# Tuning a minibinder against a bacterial transferase

The target is a hexapeptide repeat transferase protein from Bacillota.

Target sequence: MIVGWEGKEPQLDLTVRMAENASAVGDVTAEAGVSLWYGAVVRGDISPIRIGRDTNIQDNAVIHGDPGVPTELGAQVSVGHSAVLHSCRVEDGCVIGMGAVVLKGCVIGAESMVAAGAVVAGGAIIPPGSLVVGVPGRVKRALTPEERQKLRDNAAEYLRLAAQLPQAEKRSRA

Starting binder: MFRELLRDFSRFFHENPGMEPYDLLRDFYRKYRDKYPSKDIKDFIRRMYRGFLGSDEGVDELLR

The two are predicted to dock like this:
Amino acid sequence: MIVGWEGKEPQLDLTVRMAENASAVGDVTAEAGVSLWYGAVVRGDISPIRIGRDTNIQDNAVIHGDPGVPTELGAQVSVGHSAVLHSCRVEDGCVIGMGAVVLKGCVIGAESMVAAGAVVAGGAIIPPGSLVVGVPGRVKRALTPEERQKLRDNAAEYLRLAAQLPQAEKRSRA
Amino acid sequence: MFRELLRDFSRFFHENPGMEPYDLLRDFYRKYRDKYPSKDIKDFIRRMYRGFLGSDEGVDELLR
Repeated sequence: MIVGWEGKEPQLDLTVRMAENASAVGDVTAEAGVSLWYGAVVRGDISPIRIGRDTNIQDNAVIHGDPGVPTELGAQVSVGHSAVLHSCRVEDGCVIGMGAVVLKGCVIGAESMVAAGAVVAGGAIIPPGSLVVGVPGRVKRALTPEERQKLRDNAAEYLRLAAQLPQAEKRSRA
Repeated sequence: MFRELLRDFSRFFHENPGMEPYDLLRDFYRKYRDKYPSKDIKDFIRRMYRGFLGSDEGVDELLR
């Protein structure tokens, strides 16, 4: 569903693919090649949400935020099943593992992997090319160039898969 | 300023594989504190400390 909120409407590029039961609400901008999968919720009612080119938001992932602190995703980011992103910045080419939580004020540096189920404490900065594990999330090590390429490959794979996603009617339901 | 700090830190991090997180952050701070305004690098280190160690406990001692 695409839903306006307080005079703000989601601005989704024409190439955006969206599962029938995914939701985009309010002040949301999604660039070309973005995909929203089954049950994904991107709710820009409290603060803006910006999603860069070729990023995928997988099944049941939730993106929301606090007043005055936008949520910003770069290009070629993969947001895993049931991940929660809240008022954070995720730079290009990152993978946010399934069930991971990235809290307010965090910066996830480019081409980083946040492991499944990890919880990144508010305000943390993760340097580019990091593997983050655990609760609380900690940088375990740097990723190899090969591992960083696999993160980008994941986004490319989702871009191909999204081309097959059945599209709902363009007209929103009141 | 943030991007320059992050660039310097990223290089330092990748050049020092296997260094313990506390020592990495302390050594970075000591090496770079004269290159940046004190408030800016201290704020940056606090946030990096959260990323590496998962809490703020002990960061004030590191920054002395």

All structures and outcomes here are predictions from a model, and none has been checked by experiment.

## R47Y

Binder R47 hydrogen-bonds to the backbone of target G105, G123 and I125, and lies against I125. Can tyrosine stand in?

The mutation is computed to be strongly unfavorable, so the starting design remains the parent. No reliable pose emerges, perhaps because tyrosine cannot reproduce arginine's spread of hydrogen-bond donors.

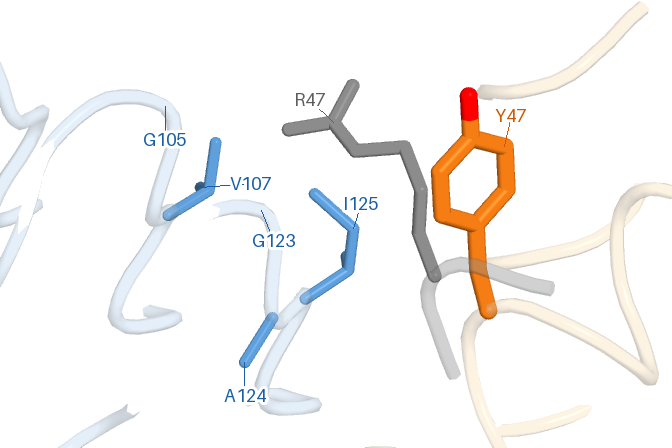
R47Y near target G105, G123 and I125, with the old side chain gray, the new one orange and target residues blue. Throughout, dashed lines are the polar contacts of just the one model drawn; the description keeps to bonds found in a majority of the models.

## R3E, L6F, L53K and D60E

Binder R3 pairs with target E91 but sits near the like-charged R89. Binder L6 touches target P128, L53 bonds through its backbone to R138, and D60 has no lasting partner. How do these mutations fare together?

They are computed to be favorable, and this candidate becomes the parent. E3 pairs with target R89 while sitting near E91, K53 grazes R138, and E60 stays free. F6 reaches target V107, G109, I125 and P128. That broader nonpolar contact may help, though no mutation is isolated.

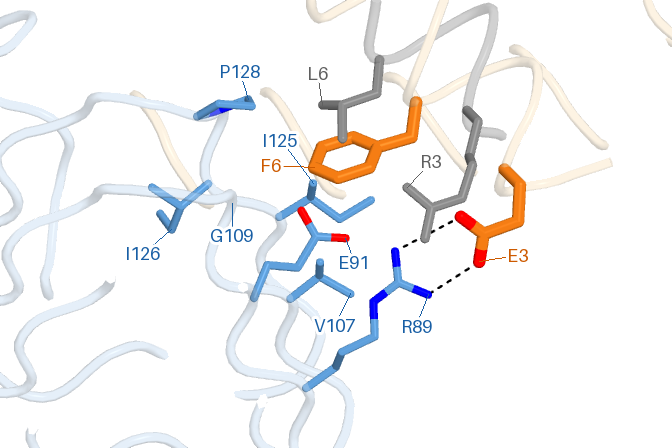
L6F and R3E beside target R89, E91, V107, I125 and P128.

## R47E and G51A

Binder R47 bonds to the target's G105 and G123 backbone, while G51 makes a backbone hydrogen bond with V139. What follows from a charge reversal and an added methyl group?

The pair is computed to be highly unfavorable, with no dependable pose. Glutamate cannot donate to backbone carbonyls, and alanine may add crowding.

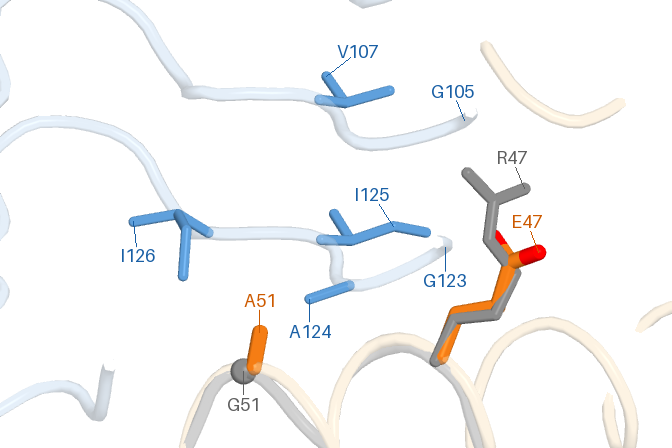
R47E and G51A laid onto the parent's pose, near target G105, G123 and I125.

## R50W

Binder R50 rests on target A121 and A124 and hydrogen-bonds to the G122 backbone. Would a large aromatic side chain suit this spot?

Tryptophan is computed to be strongly unfavorable. It touches target A121 and P136 but gives up A124 and G122, and binder H14 loses its bond to the target's P128 backbone. The new packing apparently cannot replace those interactions.

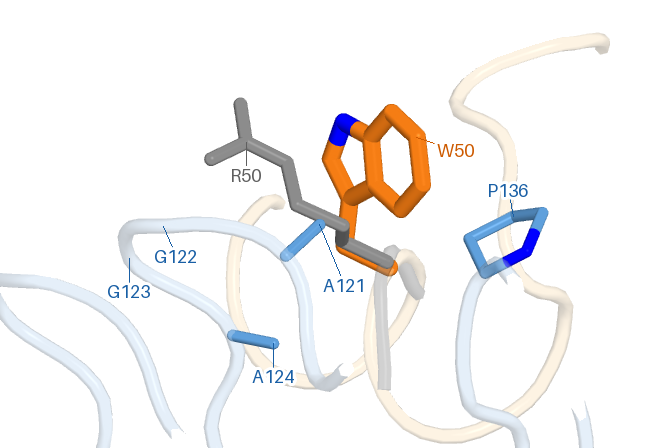
R50W among target A121, G122, A124 and P136.

## E3I and F6L

Binder E3 forms a salt bridge with target R89, and F6 covers V107, G109, I125 and P128. How does an aliphatic pair compare?

It is computed to be very unfavorable. I3 finds no regular partner, and L6 reaches only target P128. The lost bridge, the smaller nonpolar patch or both could be responsible.

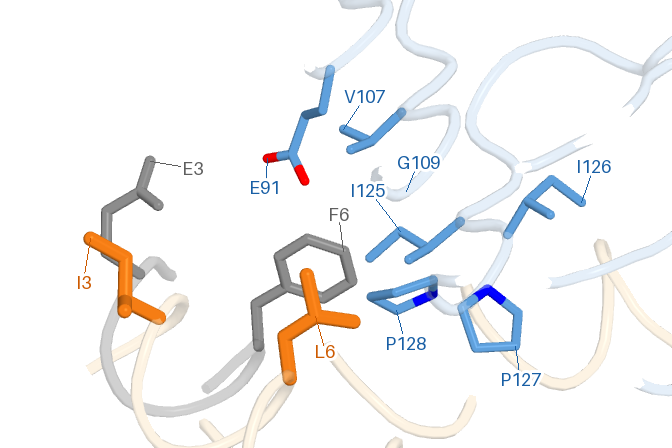
F6L and E3I near target E91, V107, I125 and P128.

## R47Q and G51S

Binder R47 bonds to the target backbone at G105, G123 and I125, and G51 at V139. Can neutral polar side chains serve here?

This candidate is computed to be strongly unfavorable. S51 keeps the V139 bond and adds one to the target's I125 backbone, but Q47 merely leans on I125, and binder E3 loses its salt bridge. Serine's new bond seems too little compensation.

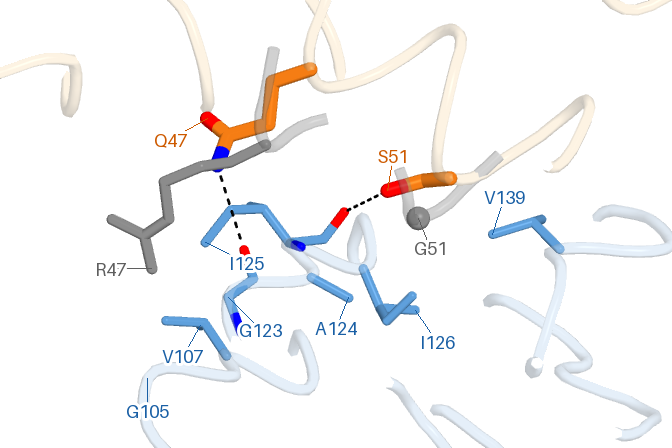
G51S and R47Q with target G105, G123, I125 and V139.

## E3Q and F6D

Binder E3 pairs with target R89, beside F6 on the V107 and I125 patch. What if the negative charge moves from position 3 to 6?

The move is computed to be highly unfavorable. Q3 has no stable contact, and D6 sits near target E91. Charge repulsion probably compounds the loss of the ring and salt bridge.

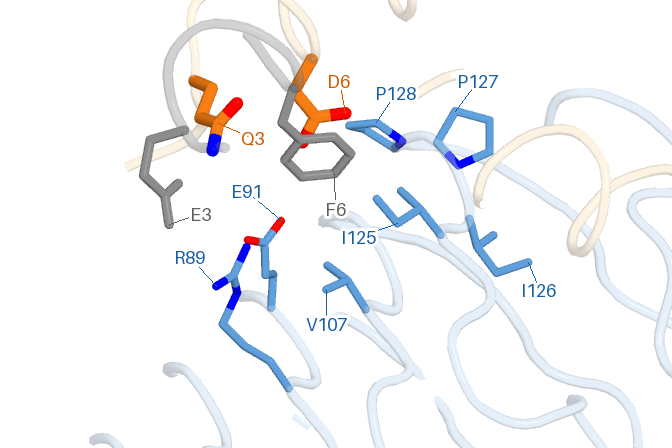
F6D and E3Q near target R89, E91, V107 and I125.

## G51I

Binder G51 meets target V139 backbone to backbone. Is there room for a branched side chain?

Isoleucine is computed to be unfavorable. It keeps that bond and touches target A124, I125 and V139, but binder F2 leaves V107 and E3 leaves R89. The bulk may shift the binder, trading established contacts for new ones.

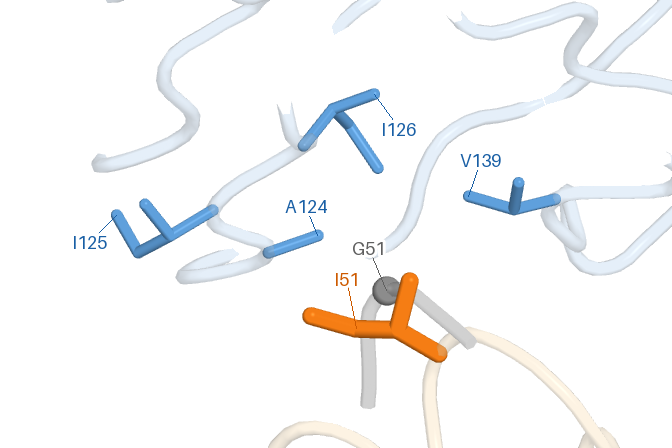
G51I beside target A124, I125 and V139.

## R47Q

Binder R47 reaches the backbone of target G105, G123 and I125. Is glutamine enough when G51 stays in place?

Even alone, it is computed to be strongly unfavorable. Q47 retains only packing against target I125, and binder F2, F44 and R50 also lose contacts. Arginine's reach and hydrogen bonds appear to steady the wider interface.

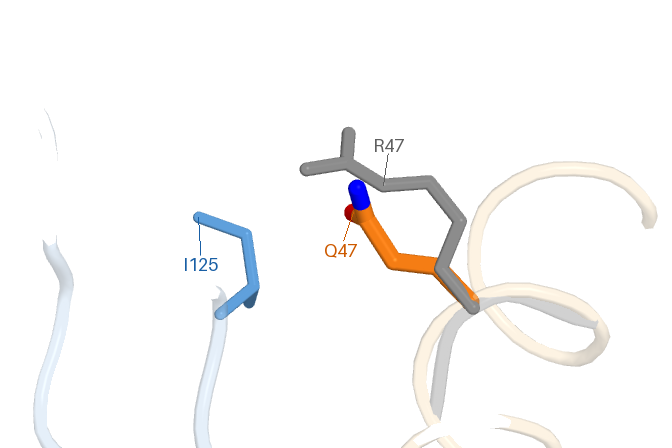
R47Q beside target I125, with the parent laid onto the new pose.

## S10Q and M48K

Binder S10 touches target P128, and M48 lies across I125 and P127. How are long polar side chains received?

They are computed to be very unfavorable, and the pose becomes uncertain. Burying lysine's charge against nonpolar residues could be costly, though glutamine may contribute too.

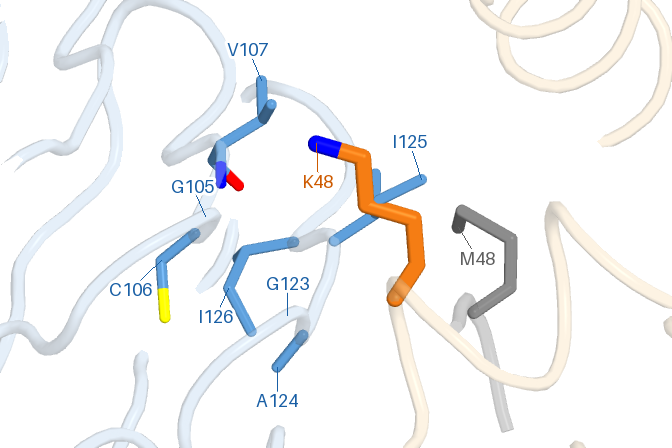
M48K laid onto the parent's pose, near target V107, A124 and I125.

## E3Q, S10E, F44T and R47Y

Binder E3 pairs with target R89, S10 touches P128, F44 rests on I125, and R47 bonds to the nearby backbone. What happens when all are replaced?

The combination is computed to be strongly unfavorable and yields no trustworthy pose. Losing R47 might suffice, given the earlier results, but the effects cannot be separated.

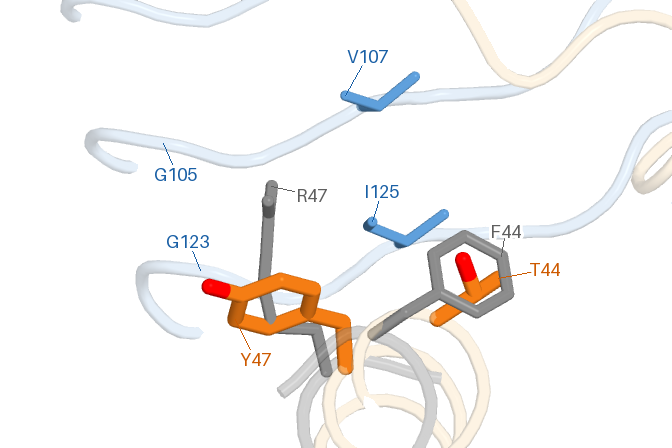
R47Y and F44T near target G105, V107, G123 and I125.

## F52L and L62I

Binder F52 sits against target P127 and V139, whereas L62 has no consistent target contact. What does a change of nonpolar shape do?

The pair is computed to be favorable, making this the new parent. L52 keeps that packing and adds a backbone hydrogen bond with target V139, while I62 remains off the interface. Leucine may let the backbones approach more closely, although it is not tried alone.

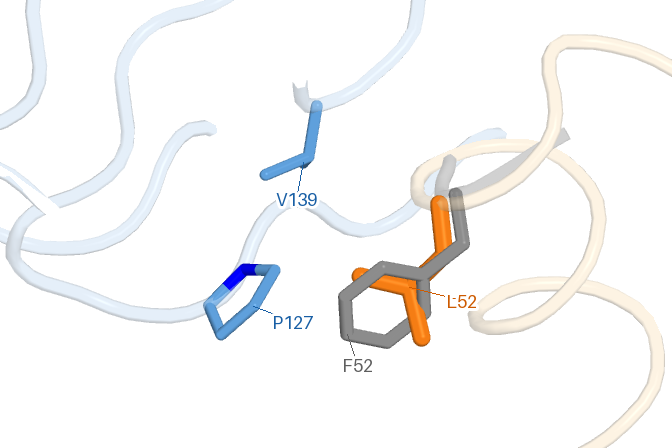
F52L against target P127 and V139.

## F6T and M48W

Binder F6 spans target V107, G109, I125 and P128, and M48 touches I125 and P127. Can one shrink while the other grows?

The exchange is computed to be highly unfavorable. T6 loses regular contact, W48 touches only target I125, and binder F2 and E3 lose their grip. Both the missing ring and crowding by tryptophan are plausible causes.

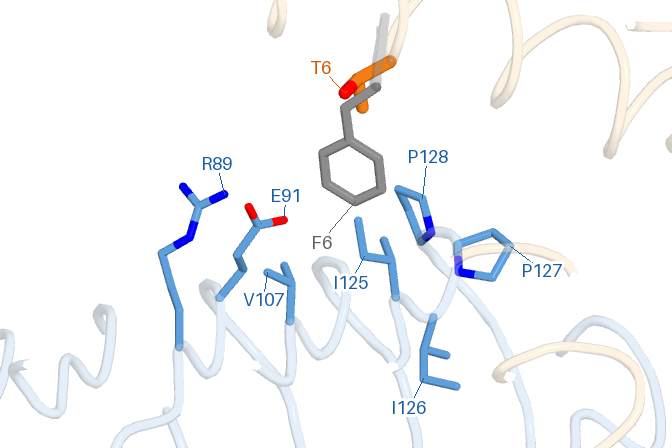
F6T near target V107, I125 and P128.

## F9Y

Binder F9 rests on target P127. Does one added hydroxyl matter?

It is computed to be strongly unfavorable. Y9 still touches target P127, but binder F6 and S10 come away from P128. The hydroxyl may be hard to accommodate in this nonpolar setting.

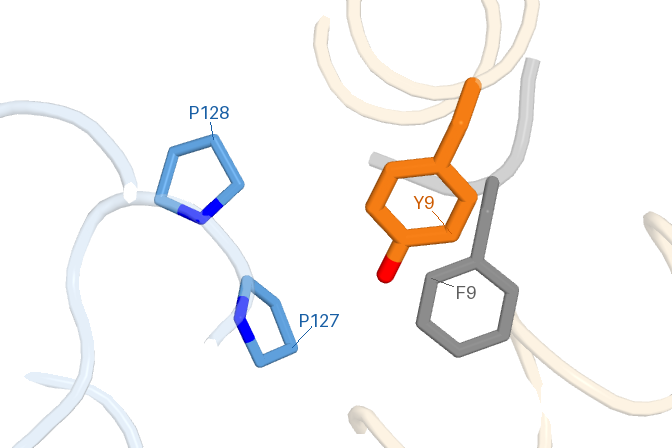
F9Y beside target P127 and P128.

## M48A

Binder M48 lies against target I125 and P127. What comes of trimming it to a methyl group?

The mutation is computed to be favorable and passes into the parent. A48 only brushes target I125, while binder F6 gains contact with E91 and R50 regains A121, though H14 stops packing against P128. A smaller side chain may let its neighbors settle, but the contacts do not fully explain the gain.

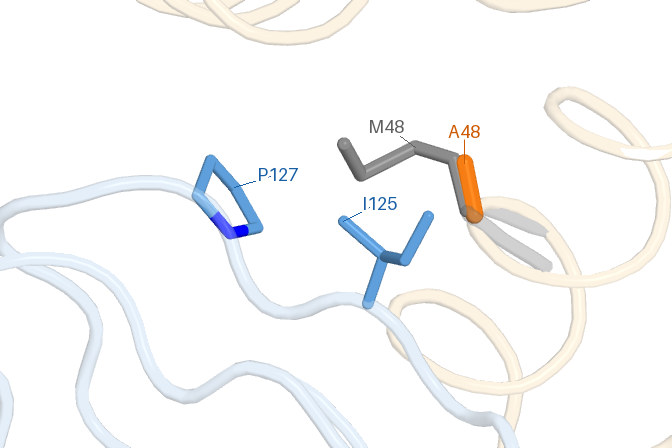
M48A beside target I125 and P127.

## F6Q

Binder F6 now touches target E91, V107, I125 and P128. Would a polar side chain do better beside the charged residues?

Glutamine is computed to be unfavorable. It hydrogen-bonds to target R89 and E91 but abandons the nonpolar patch, suggesting that the ring's packing is worth more than these bonds.

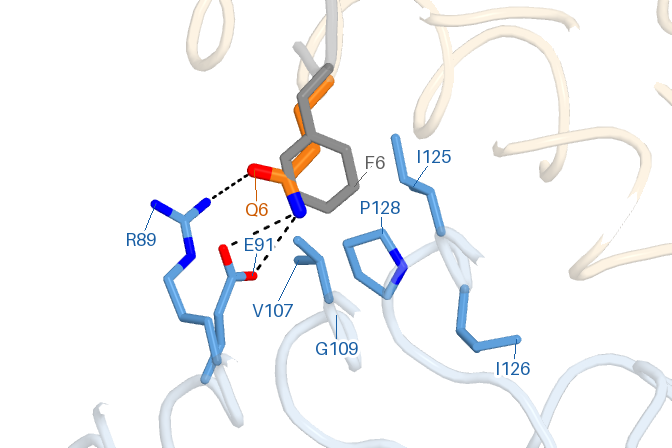
F6Q among target R89, E91, V107, I125 and P128.

## F6N, F13L, R50T and G51F

Binder F6 covers the target's V107 patch, F13 touches P127, R50 bonds to G122, and G51 bonds to V139. How does this redistribution of bulk fare?

It is computed to be very unfavorable, with no convincing pose. Lost packing, a lost arginine and crowding at position 51 could all contribute.

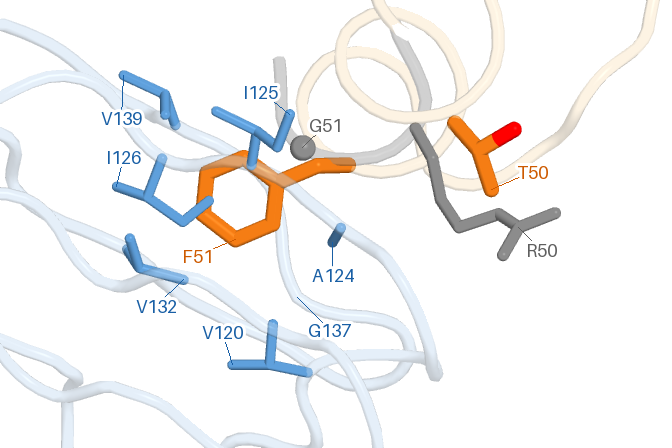
G51F and R50T laid onto the parent's pose, near target A124, I125 and V139.

## A48I and K53E

Binder A48 lightly touches target I125, as K53 does R138. Do more bulk and a complementary charge help?

Together they are computed to be unfavorable. I48 presses against target I125, but E53 still only grazes R138 and forms no salt bridge. The result fits a preference for a small residue at 48, without isolating it.

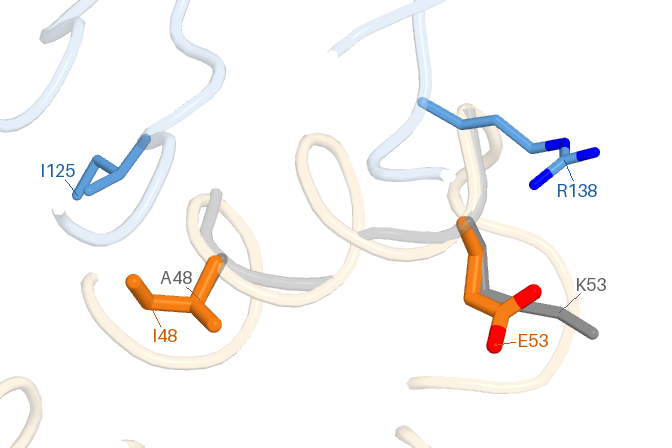
A48I and K53E beside target I125 and R138.

## R47Y

Binder R47 still bonds to the backbone of target G105, G123 and I125. Does tyrosine fare differently in the current parent?

Again it is computed to be strongly unfavorable. Y47 packs against target G123 and I125 and keeps the I125 backbone bond, but the G105 and G123 bonds vanish, as does binder L52's bond to V139. Packing seems a poor substitute for arginine's donors.

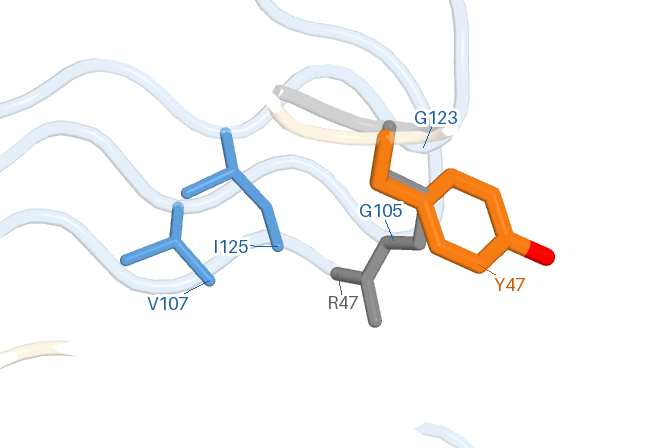
R47Y with target G105, V107, G123 and I125.

## What the target wants

The best design comes from the M48A candidate and carries R3E, L6F, M48A, F52L, L53K, D60E and L62I. It is computed to be far more favorable than the start, with a confidently predicted interface.

Final binder: MFEELFRDFSRFFHENPGMEPYDLLRDFYRKYRDKYPSKDIKDFIRRAYRGLKGSDEGVEEILR

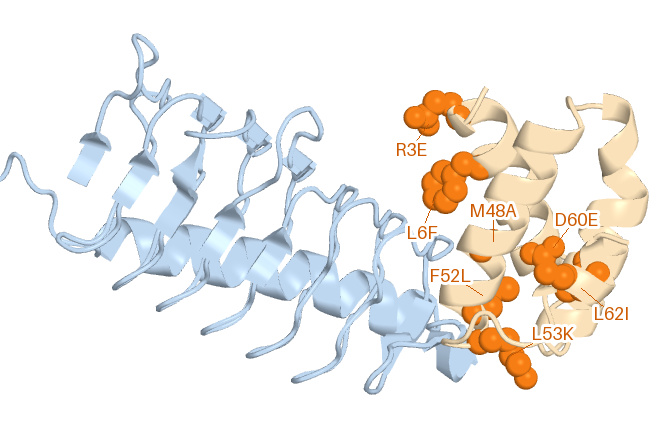
The final complex, with the target pale blue, the binder pale orange and side chains that differ from the start as orange spheres.

The predictions favor a binder that pairs nonpolar packing with hydrogen bonds to the target's backbone. Arginine at binder position 47 reaches target G105 and G123, and every candidate replacing it fares much worse. Binder R50 plays a similar role at target G122, while G51 and L52 meet the backbone of V139.

Around target V107, I125, P127 and P128, the predictions favor phenylalanine at binder positions 6 and 9, supported by F2, F13 and F44. Glutamate at 3, facing target R89, and leucine at 52 also belong to the best design, though neither is tested alone.

The models favor keeping binder positions 48 and 51 small, with alanine and glycine. They argue against bulk there, against polar groups at 6 and 9, and against trading the arginines' backbone hydrogen bonds for aromatic packing.